# Shaping a minibinder for dienelactone hydrolase

The target is dienelactone hydrolase from Actinomycetes.

Target sequence: MHPPDLFAVHPFARLDDGQAHAEKIGLDDLLEQGVRAADTLPDEMVYAGWSLGVIPAQTLAQTRPRARGALLLEACLPAAEWPQELPVQIHGMDADPFFAGEGDLDAARTLVASAKHGELCLYPGDRHLFADAGLPFFDAQASALLMRRALDFLGRTAP

Starting binder: MRRRIRVNPDLSFSDIKDRLPEETRGLSEFAFELARELRDPDAEFDEEGPWFYIDGPRVLIFPFF

Predicted complex (target, then binder):
């Protein structure tokens, strides 16, 4: 997977039908890998994910009865029934064409509205993967604020 | 059993970055710094997978994209 091509000049200019199919198969494999990883660890966990990593993170948080919380970064899947007592913290830029422009922000607003302990953290800007210091989209101030908020969330959900 | 990379005061991200999948290195760096801020000596990276486990707060992180 090569996410930087999604955000640089023309994100899908180098993709073809075969790559789109491979990405779909890769997403199913991503969830399976996430489940296998979780199976080697304790039941009482916070699950966190960036972008595509939200797929296993959010799925585990919603389905594992002992999940302690979810930390969803720059993506959010639709959630028809969020466990009301499950803490969730969601981060993204308010004009990110992927987070805000592809329906994830709408899903995040709906999720947080139904969650008793939900928090949506919005940052001004249009960048995706703004916490990745190796990319041209890195935003040091937003990344630092995200880090502080994530640390606070993890402290509140710690066993 | 998957191999672990423990985070400690003497280890920097540059010491381990080449052992991690290339596509997740930047976000793995964020997860590494998160583990350092939590001061968790048992934080782990999975050398063969795209996830990071921090034992103290018991968080499993997927820096995958």
């Amino acid at each position: 997977m090569h996410p930087p091509d999604l955000f640089a000049v023309h994100p899908f200019a180098r993709l073809d039908d075969g790559q789109a199919h491979a990405e779909k198969i890769g997403l199913d494999d991503l969830l399976e890998q996430g489940v296998r990883a979780a199976d080697t660890l304790p039941d009482e966990m916070v699950y966190a994910g960036w972008s595509l990593g939200v797929i296993p993170a959010q799925t585990l948080a919603q389905t594992r009865p002992r999940a302690r919380g979810a930390l969803l970064l720059e993506a959010c899947l639709p959630a028809a029934e969020w466990p009301q007592e499950l803490p969730v913290q969601i981060h993204g830029m308010d004009a990110d064409p992927f987070f805000a422009g592809e329906g994830d922000l709408d899903a995040a607003r709906t999720l947080v509205a139904s969650a008793k302990h939900g928090e949506l953290c919005l940052y001004p800007g249009d960048r995706h993967l703004f916490a990745d210091a190796g990319l041209p989209f890195f935003d040091a101030q937003a990344s630092a604020l995200l880090m502080r908020r994530a640390l606070d969330f993890l402290g509140r959900t710690a066993p | 059993m998957r191999r672990r990379i423990r985070v400690n005061p003497d280890l920097s991200f540059s010491d381990i970055k080449d052992r991690l999948p290339e596509e997740t290195r930047g976000l793995s760096e964020f997860a590494f710094e998160l583990a350092r801020e939590l001061r968790d000596p048992d934080a782990e990276f999975d050398e063969e997978g795209p996830w990071f486990y921090i034992d103290g707060p018991r968080v499993l992180i997927f820096p995958f994209f």

All structures and binding effects here are model predictions, not laboratory measurements.

## The second helix and fourth strand

What does E37→R do in the binder's second helix? Computed binding stays about the same. Like glutamate, arginine rests against target L151, and both it and binder E33 now reach target M147. Either charge seems acceptable on a long side chain here, and the starting design remains the current lead.

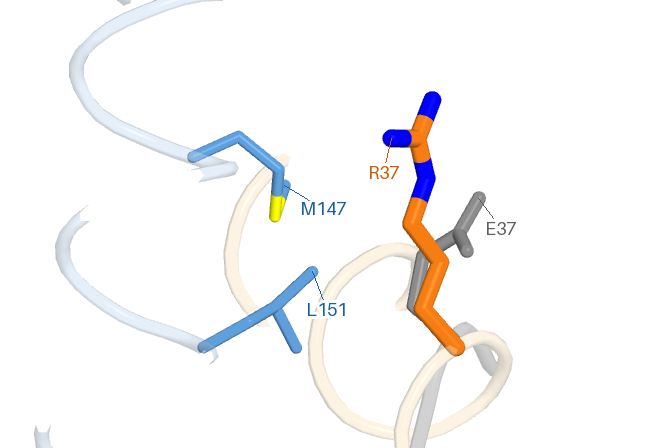
E37→R beside target M147 and L151, with the old side chain gray, the new one orange and target residues blue. Throughout, dashed lines are the polar contacts of just the one model drawn; only those that persist from model to model count as bonds in the text.

How does I61→M fare in the fourth strand? The modelled interaction hardly changes, and isoleucine stays. Branched or flexible, each hydrophobic side chain meets the same target residue, A48.

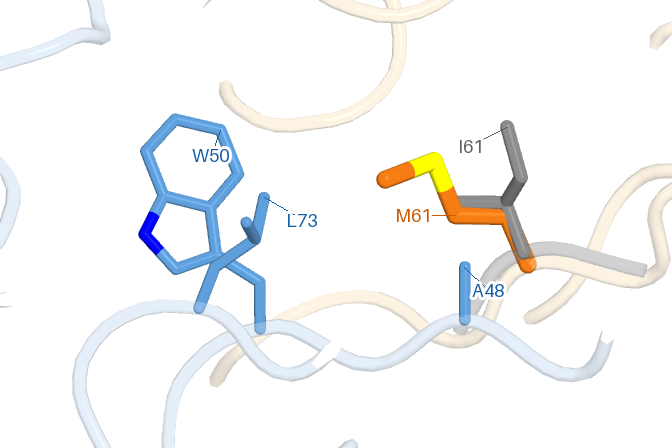
I61→M with target A48, W50 and L73.

And L27→M, in the second helix? This variant is about as likely to bind, by the model, and is set aside. Methionine retains leucine's contact with target W50 while exchanging D132 for L129, apparently an even trade.

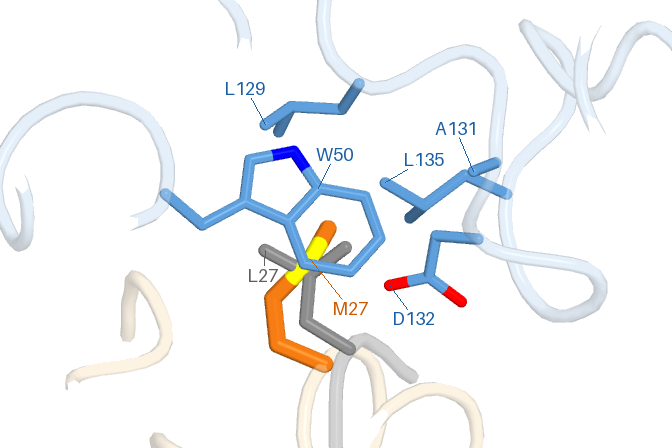
L27→M near target W50, L129 and D132.

What happens with V59→F in the fourth strand? Computed binding holds level, so valine remains. The larger ring finds the same target partners, V46 and L154, while binder L27 slips away from target D132.

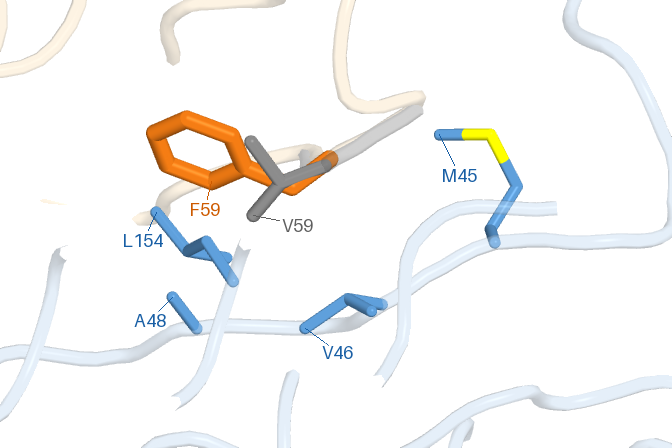
V59→F with target V46 and L154.

What about F62→L, further along that strand? The modelled interaction gets stronger, and this variant becomes the current lead. Leucine preserves the backbone hydrogen bonds to target A48 and W50 and the packing against G34, G53, P56 and A57. It gives up target L60, and binder I61 loses target A48. The gain therefore isn't explained by added contacts; a smaller side chain may simply sit more comfortably among these compact residues.

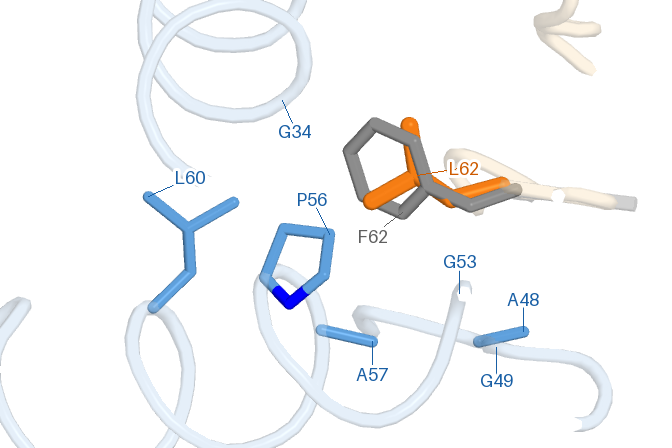
F62→L among target G34, G53, P56, A57 and L60.

## The tail loop and first strand

What does F64→D do in the binder's tail? Computed binding goes down, so phenylalanine stays. In the current lead, its ring lies against target L30, Q33, L52, G53 and P56, and its backbone hydrogen-bonds to L52 and G53. Aspartate manages only contact with S51 and a hydrogen bond to the L52 backbone. A short, charged group is probably a poor cover for this largely nonpolar patch.

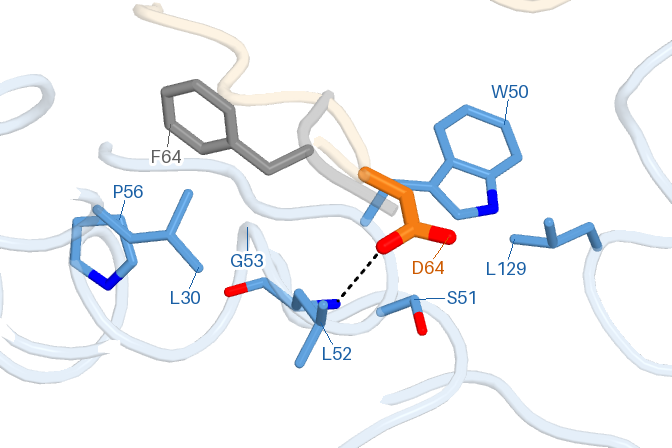
F64→D near target L30, S51, L52, G53 and P56.

Does R4→K matter in the first strand? The variant is less likely to bind, by the model, and is dropped. Arginine only grazes target T40, and lysine has no consistent partner. Binder R2 gains a hydrogen bond to target T40 and binder I61 regains target A48, so the contacts offer little explanation for the decline.

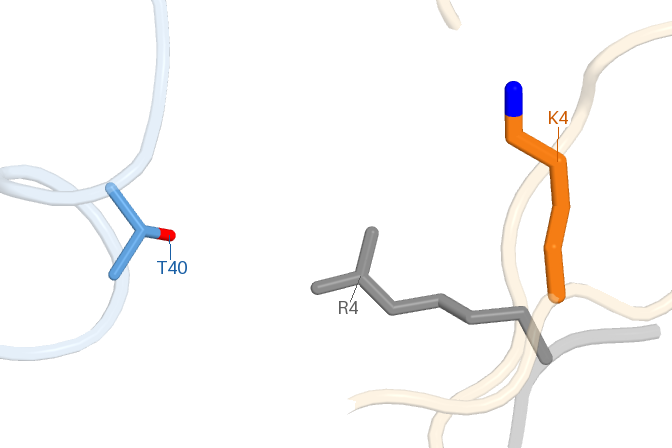
R4→K beside target T40.

How does P63→F play out in the tail? Computed binding goes up, making this the current lead, with L62 retained. Proline merely brushes target W50, whereas phenylalanine settles against it, plausibly benefiting from contact between aromatic rings. Elsewhere, binder I61 recovers target A48 and binder Y53 loses target P42.

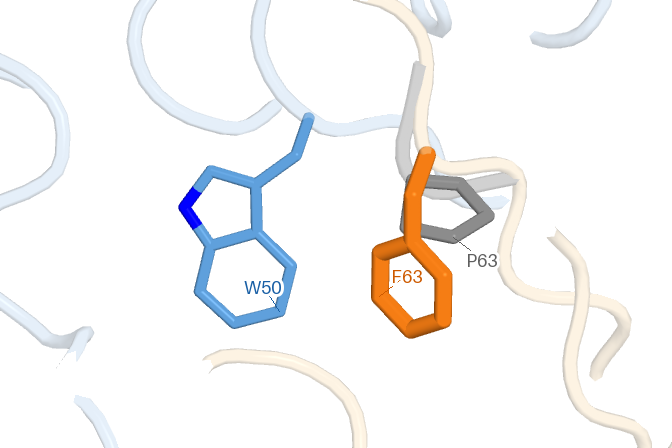
P63→F beside target W50.

## Strand, helix and loop positions

What follows from R58→D in the fourth strand? The modelled interaction gets much weaker, and arginine stays. It lies along target P42, M45 and P159, with a backbone hydrogen bond to V46. With aspartate, the binder shifts position and these contacts vanish, leaving a glancing approach to target R68. Binder Y53, V59 and L60 also lose target M45, L154 and A37, respectively. Arginine's long side chain may help hold this particular arrangement.

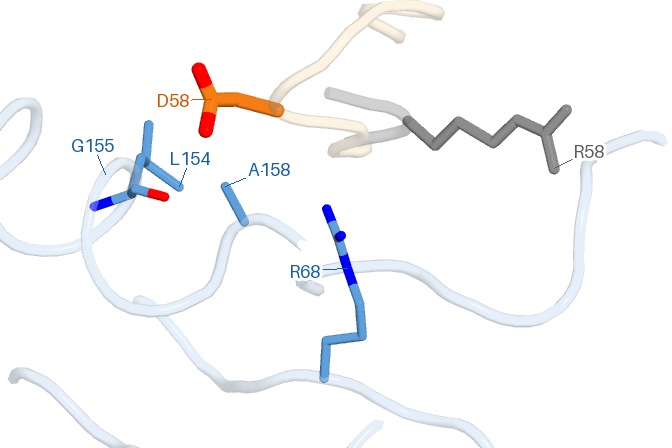
R58→D near target R68, L154 and A158, with the old binder laid onto the new pose.

What about F30→M in the second helix? Computed binding falls sharply, so the lead is unchanged. Phenylalanine fits among target W50, A131, L146 and M147. Methionine misses L146, and binder F64 loses its backbone hydrogen bond to target G53. Greasiness alone seems insufficient in this hollow, which may need a broad, rigid ring.

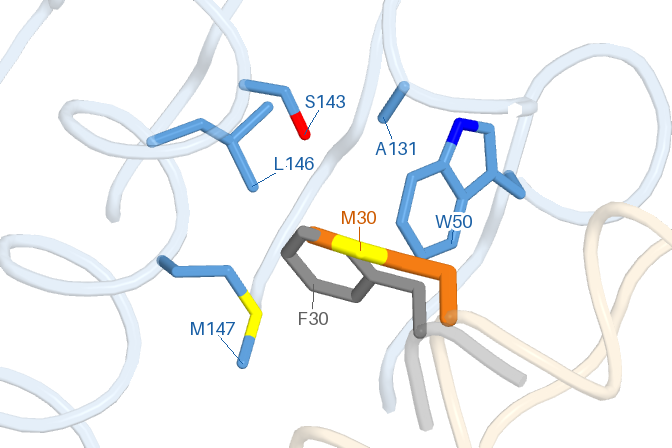
F30→M among target W50, A131, L146 and M147.

What does P50→N do in the loop before the third strand? The variant is far more likely to bind, by the model, and becomes the current lead, keeping L62 and F63. Both proline and asparagine only skim target Q33, so the visible changes lie elsewhere. Binder Y53 regains target P42, and binder L60 trades target Y47 for M45. Binder F63 gains a backbone hydrogen bond to target G53, while binder F64 loses its packing and backbone bond with target L52. Removing proline's backbone constraint may let the sheet and tail settle differently, though the contacts do not clearly account for so large a gain.

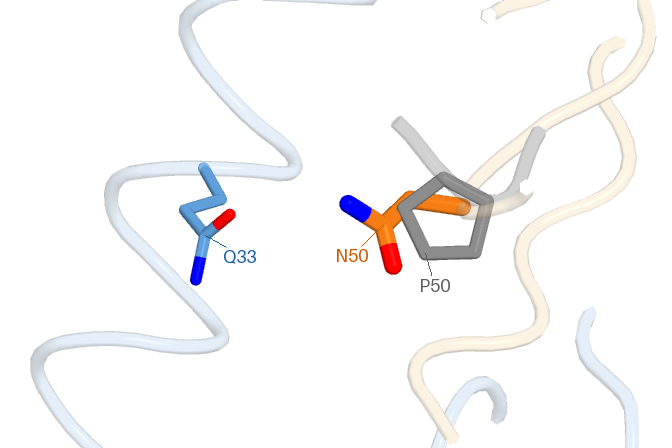
P50→N near target Q33.

How does L27→K fare in the second helix? The modelled interaction is essentially unchanged, and leucine is retained. Lysine still touches target W50 and turns the contact with D132 into a salt bridge. The cost of drawing charged groups out of water may offset their attraction.

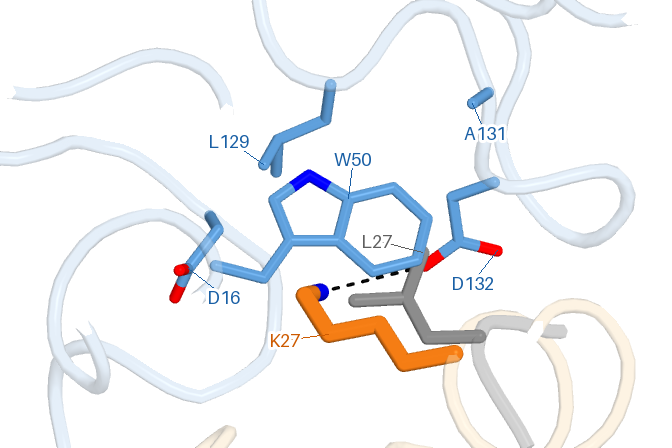
L27→K near target W50 and D132.

What does R58→D do now that the binder carries N50? Computed binding stays about level this time, and the current lead stands. The binder again shifts, and aspartate gives up arginine's contacts, only grazing target A158. Binder R2, V59 and L60 lose target T40, V46 and A37, respectively. However, binder L60 picks up target P42, and binder I61 reaches target V46 and L154. These new contacts may compensate, suggesting that arginine's value depends on the rest of the design.

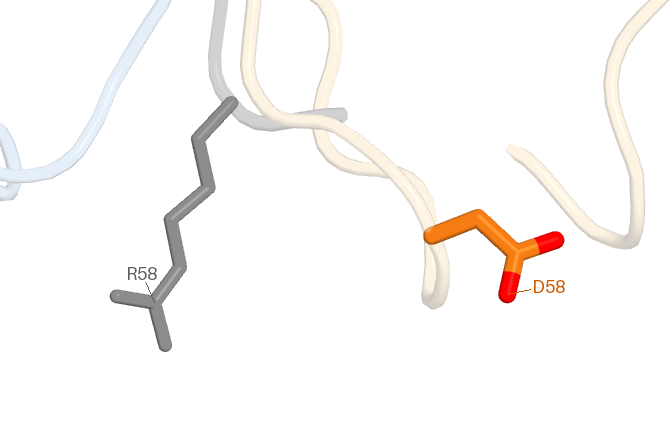
R58→D, with the old binder laid onto the new pose.

## The sheet and tail

What happens with L60→F in the binder's fourth strand? The variant is less likely to bind, by the model, so leucine stays. Phenylalanine keeps target A37, A38, L41 and M45 and the backbone bonds to V46 and A48, and even adds Y47. But binder R58 loses target P42. The ring may crowd a space that leucine already fills well.

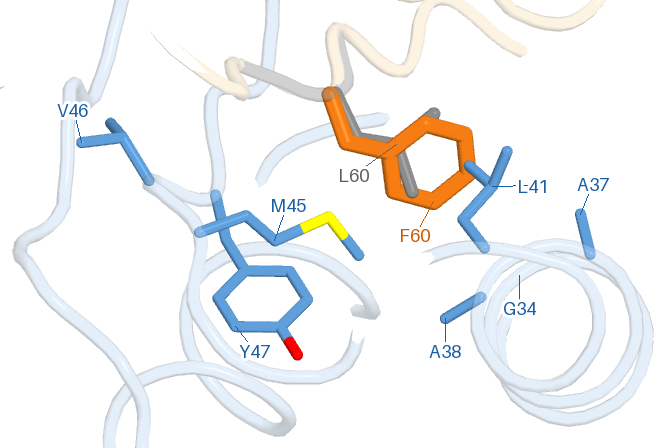
Binder L60→F among target A37, A38, L41, M45 and Y47.

Does F63→Y make a difference in the tail? Computed binding barely moves, and phenylalanine remains. Its packing against target W50 and backbone bond to G53 both fade to light touches with tyrosine. The level outcome suggests that those contacts alone do not explain this position's value.

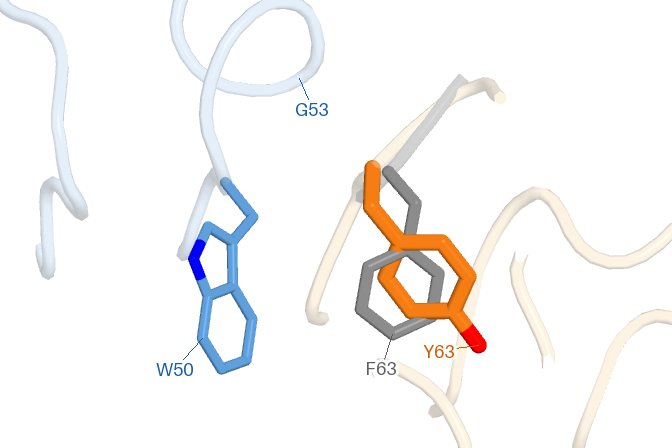
F63→Y beside target W50 and G53.

What about Y53→V in the third strand? The modelled interaction becomes far weaker, and the substitution is discarded. Tyrosine spans target L41, P42 and M45, while valine reaches only L41. Binder L60 also loses target M45. New contacts from binder E33, L60 and F64 to target M147, Y47 and G53, respectively, do not compensate. Valine is probably too short to cover this nonpolar loop.

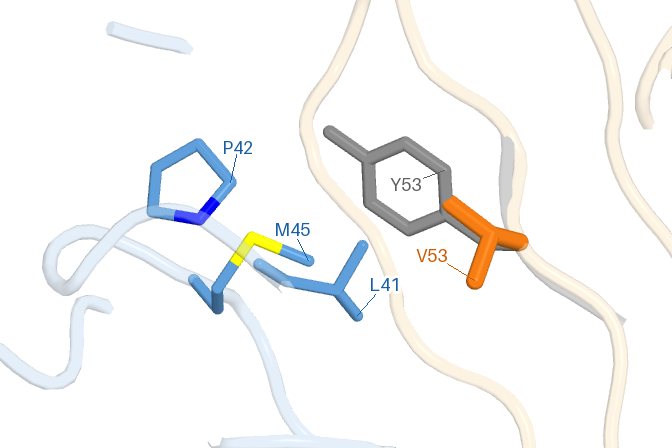
Y53→V beside target L41, P42 and M45.

How does F65→I fare at the binder's tip? It is about as likely to bind, by the model, so phenylalanine stays. The ring only skirts target L129, and isoleucine sits just as loosely near W50, S51 and L129. Binder F64 gains contact with target G53, without evident benefit.

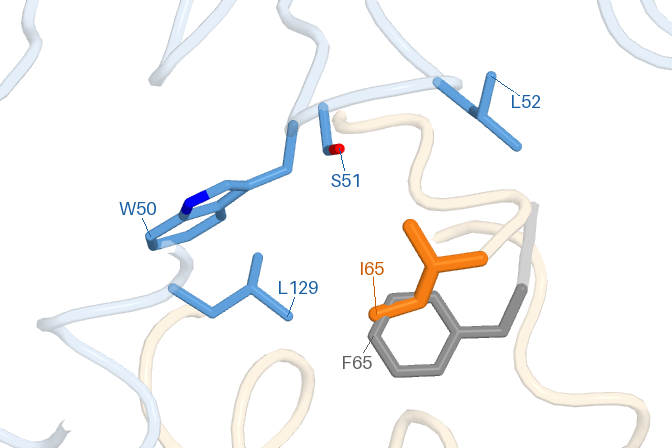
F65→I near target W50, S51 and L129.

## The whole interface

The best design carries P50→N/F62→L/P63→F. Its interface is confidently predicted, and its modelled interaction is far stronger than the starting binder's.

Final binder: MRRRIRVNPDLSFSDIKDRLPEETRGLSEFAFELARELRDPDAEFDEEGNWFYIDGPRVLILFFF

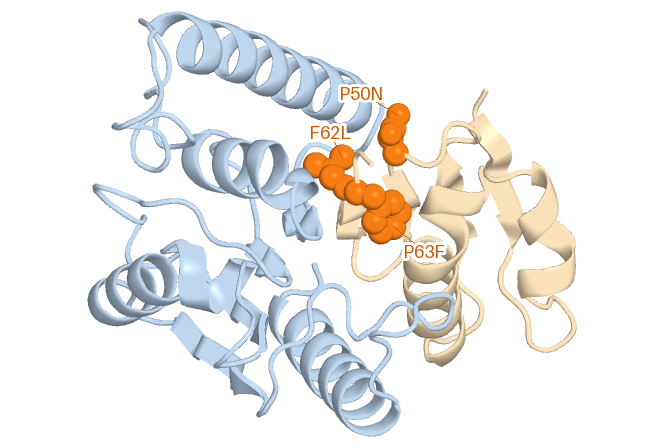
The final complex, with the target pale blue, the binder pale orange and the substituted side chains as orange spheres.

The predictions favor a binder strand that hydrogen-bonds along the target backbone at V46, A48 and W50, surrounded by well-fitted nonpolar side chains. On that strand, binder positions 60 and 62 both favor leucine over phenylalanine.

Broad rings are favored around it: binder F30 in the hollow by target W50 and L146, Y53 over target L41, P42 and M45, and F64 against target L30 and P56. Binder position 63 accepts phenylalanine or tyrosine. Phenylalanine there and asparagine at position 50 are each preferred to proline.

Binder positions 27, 37, 59, 61 and 65 tolerate the alternatives tried, without predicted gain. The model argues against methionine at 30, valine at 53, aspartate at 64 and lysine at 4. Arginine is the safer choice at 58, where aspartate shifts the binder and its predicted cost depends on the surrounding sequence.